# Substitutions in a nanobody designed against a bacterial plasmid stabilization protein

A lysine projecting from a helix, enclosed by the nanobody's CDR3 loop, marked the binding site on the target, a bacterial plasmid stabilization protein. Around it lay a largely helical surface of nonpolar and charged side chains. All structures and changes in binding were computed, and none was checked by experiment.

Target sequence: MYNLIFPFSYEEKAKKFLKKHPELQKQYAKVLELIEINPYHPSLRLHKFKTANFEGYSVAINISYRIAIDFLVTEHEIVFINIGDHKEIYGKK

Starting nanobody (VHH): EVQLVESGGGLVQPGGSLTLSCAASGFISRFEIMAWYRQAPGKKRELVAGILSKIPLSYDDSVKGRFTISRDNAKNSVYLQMNSLRAEDTAVYYCARDNPSSDEIAYDVWGQGTLVTVSS

This is the structural model for those sequences.
């Protein structure tokens, strides 16, 4: 199992996201549980990406929304960074 | 088997406060959705508040600003802080756990309830 770390900045973003998308609350809960068990599970569609200010991974909530995460040097630790649609996660560059 | 036990109900004057507690026995993942419901006599059971981990998901409009749901994953417990209580808050309050195996939110474990009476 992985140790999932939720910084305050992420928790505020997730709260806003789930308030805006109440229909995704159950899927979000399932995705978090699956990340804890195996972040490499095929349904998560783990994807490495890089922007000017960030290098890490994203996982799918569904076809429209994703969560940005990073793996810490310490084994089995994952930091949650951001949540949103394609533009919110990857931005414009 | 998961069991839920509510406590903290009682008689209180209008404008008063109570804290309800819901202790779970057995395993509940911190990512399982939990909720407080209430049922007044002759009325349908209604959602009061829901929570995922430490994130409040919803509040009924009639309790916004007065009630706060919170969760202590280490104690396997969910709380409902009730302030500025009114007569219309009189009800049996139930704690519930969402079925982790379902595709939609579907509460499959319920406590026995704790009675809150708001009266002069």
């Amino acid at each position: 199992m992985y140790n999932l770390i939720f910084p305050f900045s992420y928790e505020e973003k997730a709260k806003k996201f789930l308030k805006k998308h109440p229909e995704l609350q159950k899927q979000y809960a399932k995705v978090l549980e699956l990340i804890e068990i195996n972040p490499y599970h095929p349904s998560l569609r783990l994807h490495k990406f890089k922007t000017a200010n960030f290098e890490g991974y994203s996982v799918a909530i569904n076809i429209s929304y994703r969560i940005a995460i990073d793996f810490l040097v310490t084994e089995h630790e994952i930091v949650f960074i951001n949540i949103g649609d394609h533009k919110e996660i990857y931005g414009k560059k | 088997e998961v069991q839920l036990v509510e406590s903290g109900g009682g008689l209180v004057q209008p404008g008063g406060s109570l804290t309800l507690s819901c202790a779970a026995s057995g395993f509940i993942s911190r990512f399982e959705i939990m909720a407080w419901y209430r049922q007044a006599p002759g009325k349908k059971r209604e959602l009061v508040a829901g929570i995922l981990s430490k994130i409040p998901l919803s509040y009924d409009d009639s309790v916004k600003g007065r009630f706060t749901i919170s969760r202590d994953n280490a104690k396997n417990s969910v709380y409902l802080q009730m302030n500025s209580l009114r007569a219309e808050d009189t009800a049996v309050y139930y704690c519930a756990r969402d079925n982790p195996s379902s595709d939609e939110i579907a509460y499959d474990v319920w406590g026995q309830g704790t009675l809150v009476t708001v009266s002069s």

Residues are numbered sequentially along each chain, not by an antibody scheme, and belong to the binder unless labelled as the target's. Initially, CDR1 lay against target F6, L32, E36 and their neighbours, CDR2 near target K15, L18 and Y28, and CDR3 over target K26, the enclosed lysine, and K30. Each design was made from the running best.

## 1. R30F and S102D

With R30F in CDR1 and S102D in CDR3, the design ranked worse than the starting nanobody. R30 had formed a salt bridge with target E36, whereas F30 found no lasting partner. D102 made backbone hydrogen bonds to target K26 and K30 but lacked the serine's side-chain bond to that K26. Either loss may have mattered.

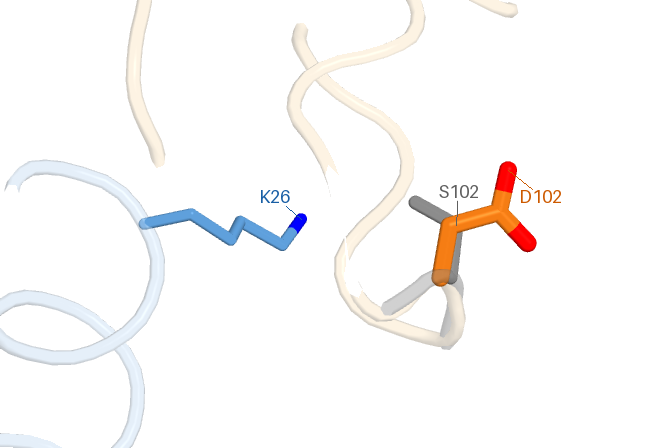
S102D beside target K26, with the old side chain in gray, the new one in orange and the target residue in blue. The close-ups each come from a single predicted structure, whose polar contacts are dashed; the discussion ignores those that don't recur across predictions.

## 2. D98W

D98W in CDR3 greatly reduced predicted binding. The aspartate had rested against target K26 and paired with its charge, while the variant could not be placed reliably. A bulky, neutral indole probably suited this lysine poorly.

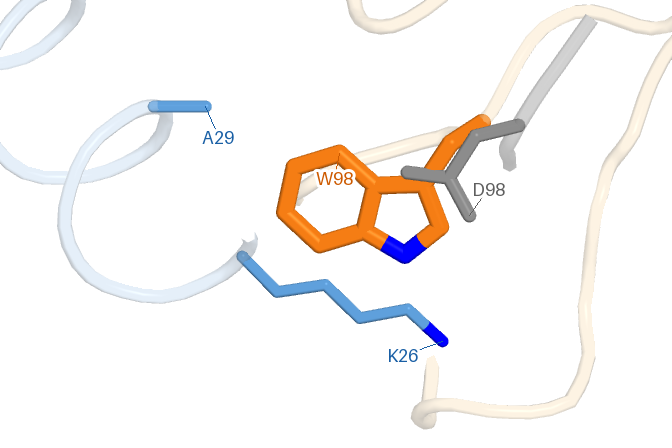
D98W with target K26 and A29.

## 3. K54R and I55W

The CDR2 substitutions K54R and I55W gave a better predicted binder, which became the running best. K54 had made no persistent contact, but R54 formed a salt bridge with target E11. I55 had reached only target K15. W55 spread across target F6, Y10, E11, A14, K15, L18, Y28 and L32, and hydrogen-bonded to the backbone of target E11. An indole offers a broad nonpolar face and a hydrogen-bond donor, a plausible match for this patch, although the substitutions were not tested separately.

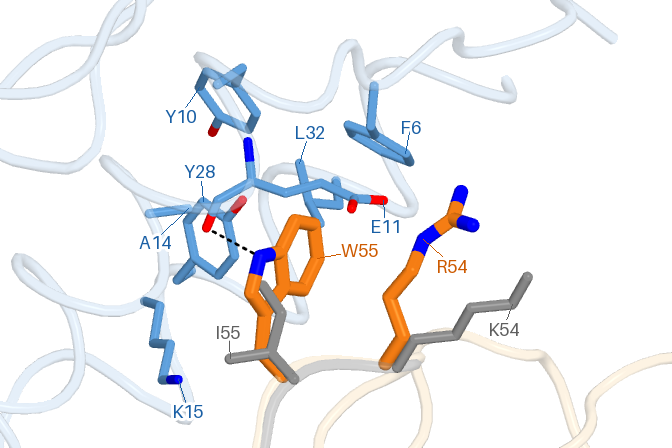
I55W and K54R among target F6, Y10, E11, A14, K15, Y28 and L32.

## 4. W55N and P100Y

Combining W55N in CDR2 with P100Y in CDR3 produced a much poorer predicted binder. W55 had covered the nonpolar patch, while P100 had only grazed target K26 and K30. No dependable model of the new complex emerged. The small, polar asparagine probably could not replace the ring, but the tyrosine may also have interfered.

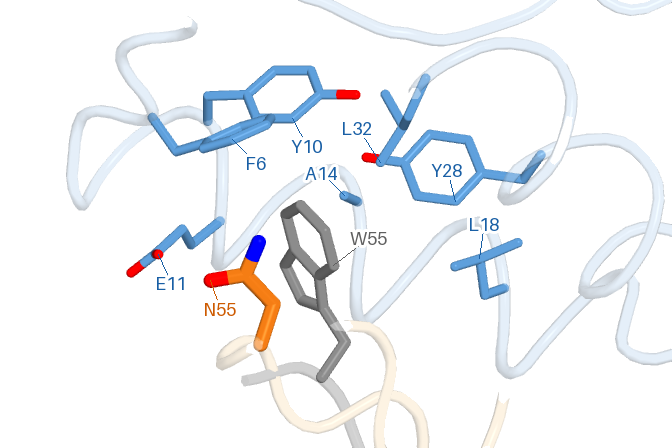
W55N with target F6, Y10, E11, A14, L18, Y28 and L32.

## 5. F31I

The design carrying F31I in CDR1 ranked far worse. F31 had nestled among target L4, F6, L32, E33 and E36, and the variant's position on the target was uncertain. Since isoleucine is also hydrophobic, the ring's size or flat shape appeared to matter.

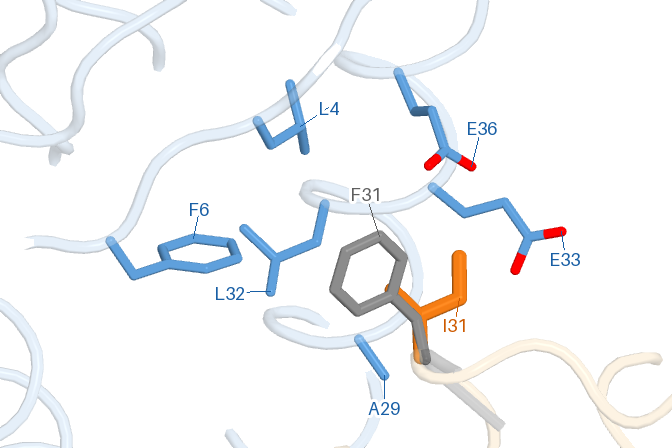
F31I, overlaid on the earlier design's pose, with target L4, F6, A29, L32, E33 and E36.

## 6. I33V and P100A

Predicted binding fell sharply with I33V in CDR1 and P100A in CDR3. I33 had leaned on target A29, and P100 had made only marginal contact. Valine shortens the side chain and alanine frees a backbone that proline restrains, but without a trustworthy pose neither explanation could be checked.

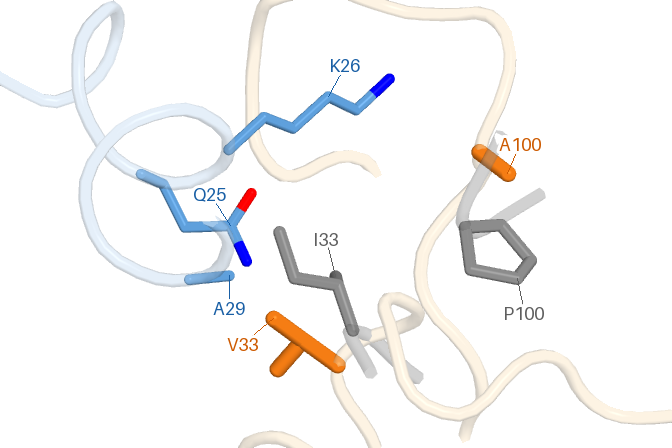
I33V and P100A near target Q25, K26 and A29.

## 7. R30Y and R54K

Together, R30Y and R54K were expected to hurt binding severely. The arginines had formed salt bridges with target E36 and E11, respectively, and the variant had no well-defined placement. Lysine keeps the charge and had been accommodated in the starting design, so the size of the loss was not readily explained.

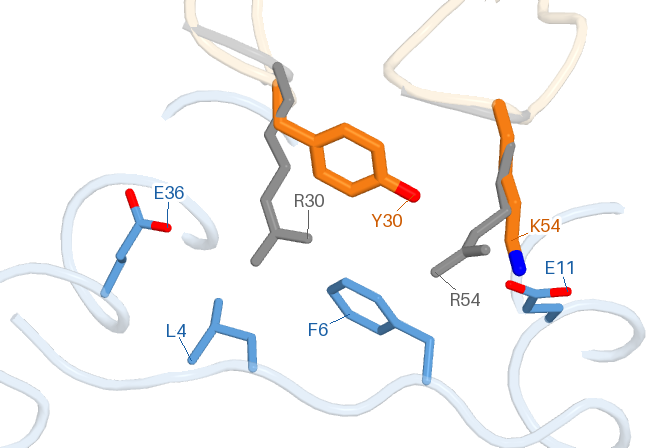
R54K and R30Y, overlaid on the earlier design's pose, with target L4, F6, E11 and E36.

## 8. R30N and F31R

The adjacent substitutions R30N and F31R made the nanobody a far poorer predicted binder. They removed both the charge paired with target E36 and the ring beside target L4, F6 and L32. The new contacts could not be modelled with confidence, but burying arginine in that nonpolar spot would probably be costly.

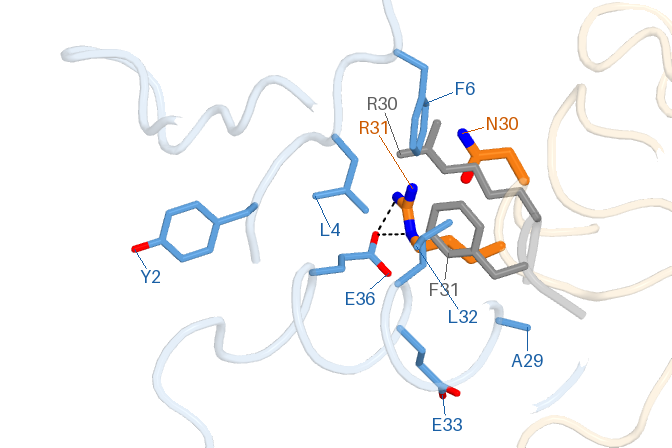
F31R and R30N with target Y2, L4, F6, A29, L32, E33 and E36.

## 9. R54G and W55I

R54G with W55I reduced predicted binding. Glycine gave up the salt bridge to target E11, and isoleucine retained only target E11 and K15 from the tryptophan's footprint. Elsewhere, I33 gained contact with target Q25, and framework K64 approached the like-charged target K19. The lost CDR2 contacts were the likeliest cause, perhaps compounded by repulsion.

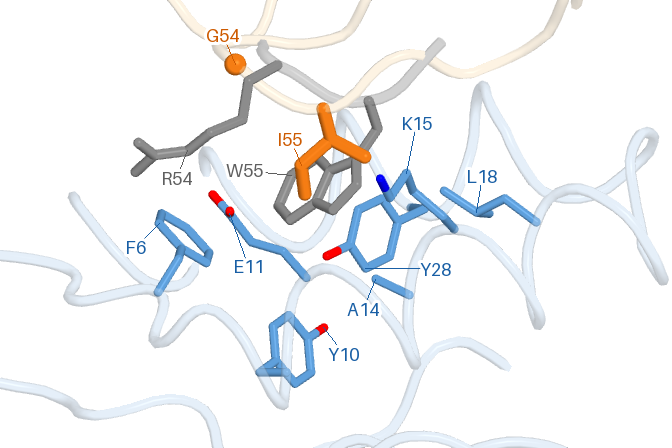
W55I and R54G with target F6, Y10, E11, A14, K15, L18 and Y28.

## 10. R30Q and E32A

R30Q and E32A in CDR1 improved predicted binding, and both were carried forward. Q30 hydrogen-bonded to target E36 in place of the salt bridge, so a positive charge was evidently not required there. Neither E32 nor A32 held a stable contact, while R54 newly settled against target F6. Removing a negative charge from a loop facing target E33 and E36 may have helped, but neither substitution could be credited alone.

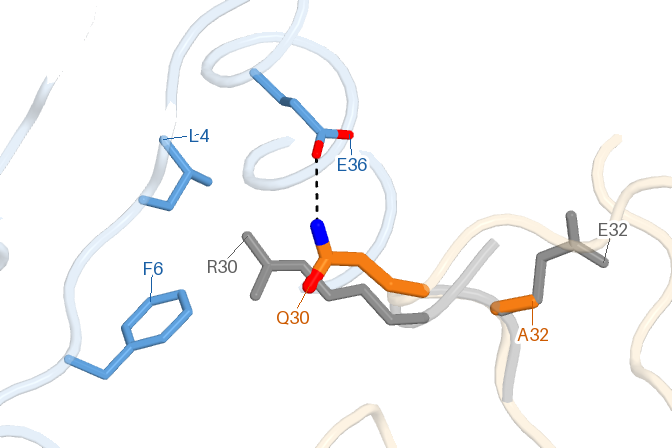
R30Q and E32A near target L4, F6 and E36.

## 11. P100E and S102W

A design with P100E and S102W in CDR3 ranked far below the running best. E100 made a backbone hydrogen bond to target K30. W102 lay against the same lysine but gave up the serine's hydrogen bonds with target K26 and K30. N99, S101 and E104 formed new bonds to target K26, while R54 lost its packing against target F6 and E11. The rearranged contacts apparently did not make up for those displaced.

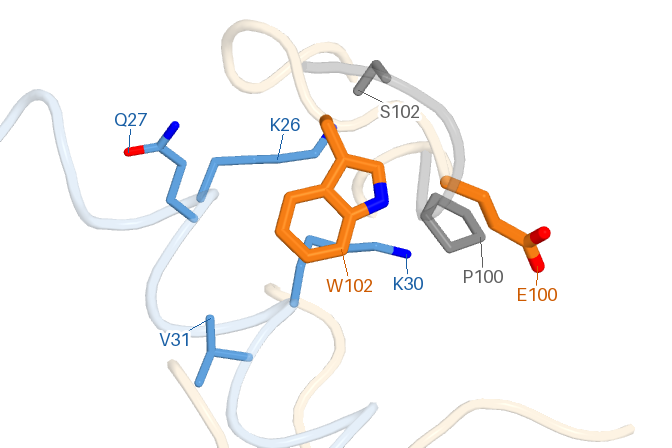
S102W and P100E with target K26, Q27, K30 and V31, the old binder overlaid on the new pose.

## 12. A32T and W55I

Introducing A32T and W55I yielded a poorer predicted binder. Position 32 still had no regular partner, and I55 touched only target K15. Q30 also lost its bond to target E36, and R54 its packing against target F6 and E11. As in design 9, loss of the indole was a plausible cause, though it was not isolated.

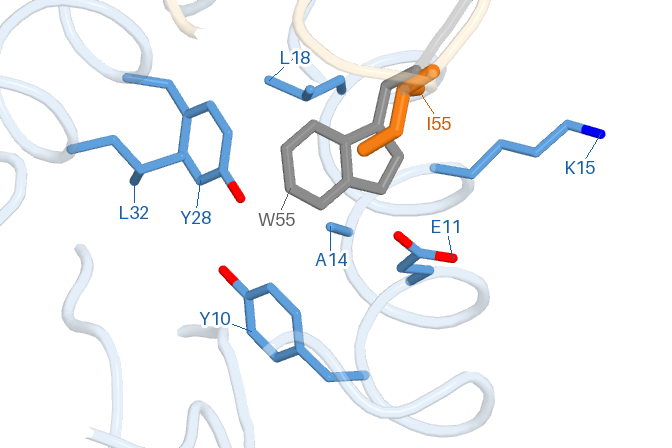
W55I with target Y10, E11, A14, K15, L18, Y28 and L32.

## 13. S53N

S53N in CDR2 was expected to help binding and joined the running best. Neither serine nor asparagine engaged the target consistently. Nearby, W55 gained a hydrogen bond to target E11 but lost contact with target Y10, and R54 no longer packed against target F6 and E11, although its salt bridge remained. The loop may have shifted, but these contacts did not explain the gain.

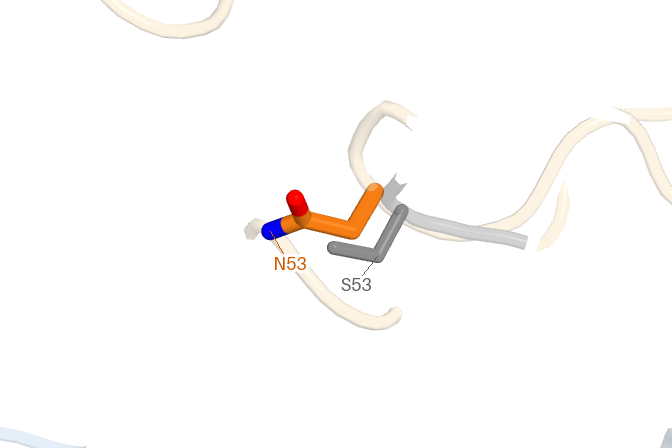
S53N, with no target residue close enough to be drawn.

## 14. F31V

With F31V, predicted binding was greatly reduced. Valine still met target F6, L32 and E33 but no longer reached target L4 or E36. New contacts from F27 to target M1, and from S29 to target E33 and E36, apparently did not compensate. Like F31I, this suggested that a branched aliphatic side chain could not fill the ring's place.

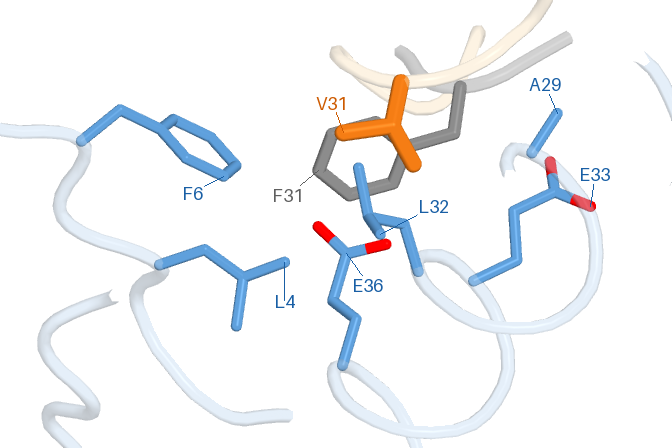
F31V with target L4, F6, A29, L32, E33 and E36.

## 15. P100M and S102R

P100M and S102R left predicted binding essentially unchanged and were not kept. Unlike the lightly engaged proline, M100 lay along target A29, K30 and E33. R102 made backbone hydrogen bonds to target K26 and K30 but lacked the serine's side-chain bond. S29 and E104 also gained bonds to target E33 and K26, respectively. Lost loop rigidity or a positive charge near the lysines may have offset the added contacts.

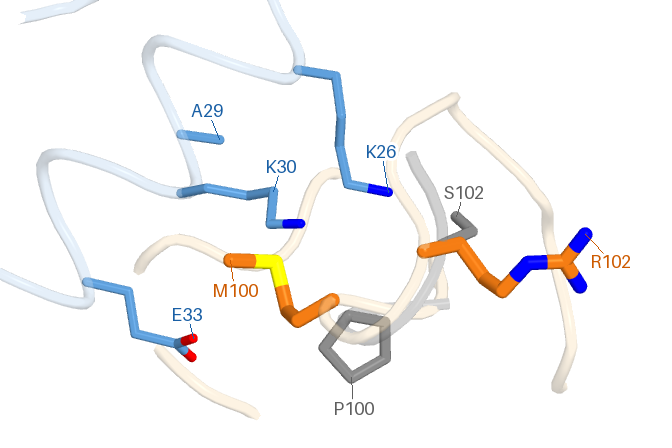
P100M and S102R with target K26, A29, K30 and E33.

## 16. D98Y

The D98Y design ranked worse. Tyrosine stayed against target K26 and hydrogen-bonded to target K30, but the salt bridge disappeared, as did the bonds from N99 and S102 to target K26. S29, I33 and L57 gained contacts with target E33, K26 and Q25, respectively. Taken with D98W, this suggested that a compact acid suited the position better than an aromatic ring.

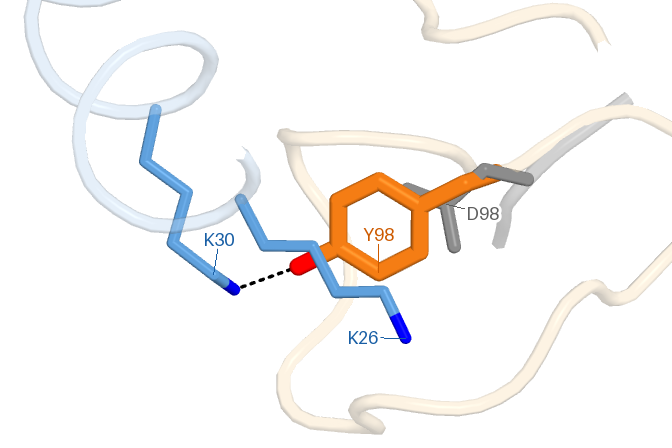
D98Y beside target K26 and K30.

## The best design and what the predictions favored

Design 13 was the best overall, carrying R30Q, E32A, S53N, K54R and I55W. It ranked far better than the starting nanobody, and its interface was predicted with confidence.

Its sequence: EVQLVESGGGLVQPGGSLTLSCAASGFISQFAIMAWYRQAPGKKRELVAGILNRWPLSYDDSVKGRFTISRDNAKNSVYLQMNSLRAEDTAVYYCARDNPSSDEIAYDVWGQGTLVTVSS

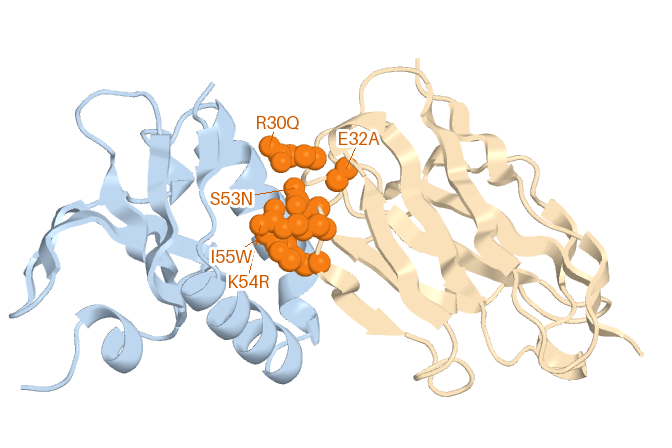
The whole final complex, with the target in pale blue, the binder in pale orange and the side chains that differ from the start as orange spheres.

The predictions favored aromatic anchors in CDR1 and CDR2. The clearest case was phenylalanine at position 31, against target L4, F6 and L32. Tryptophan at 55, which ended against target F6 and E11, was supported consistently, though only by paired substitutions.

Around these anchors, the favored design matched the target's charges with polar partners: aspartate at 98 and serine at 102 for target K26, arginine at 54 for target E11, and glutamine at 30 for target E36. D103 paired with target K30 but was never varied.

The predictions disfavored smaller aliphatic residues at 31, aromatic residues at 98, and the combinations that removed W55, shortened I33 or put a ring at 30. No CDR3 substitution improved predicted binding, even when it added contacts, which favored leaving the polar network around target K26 intact.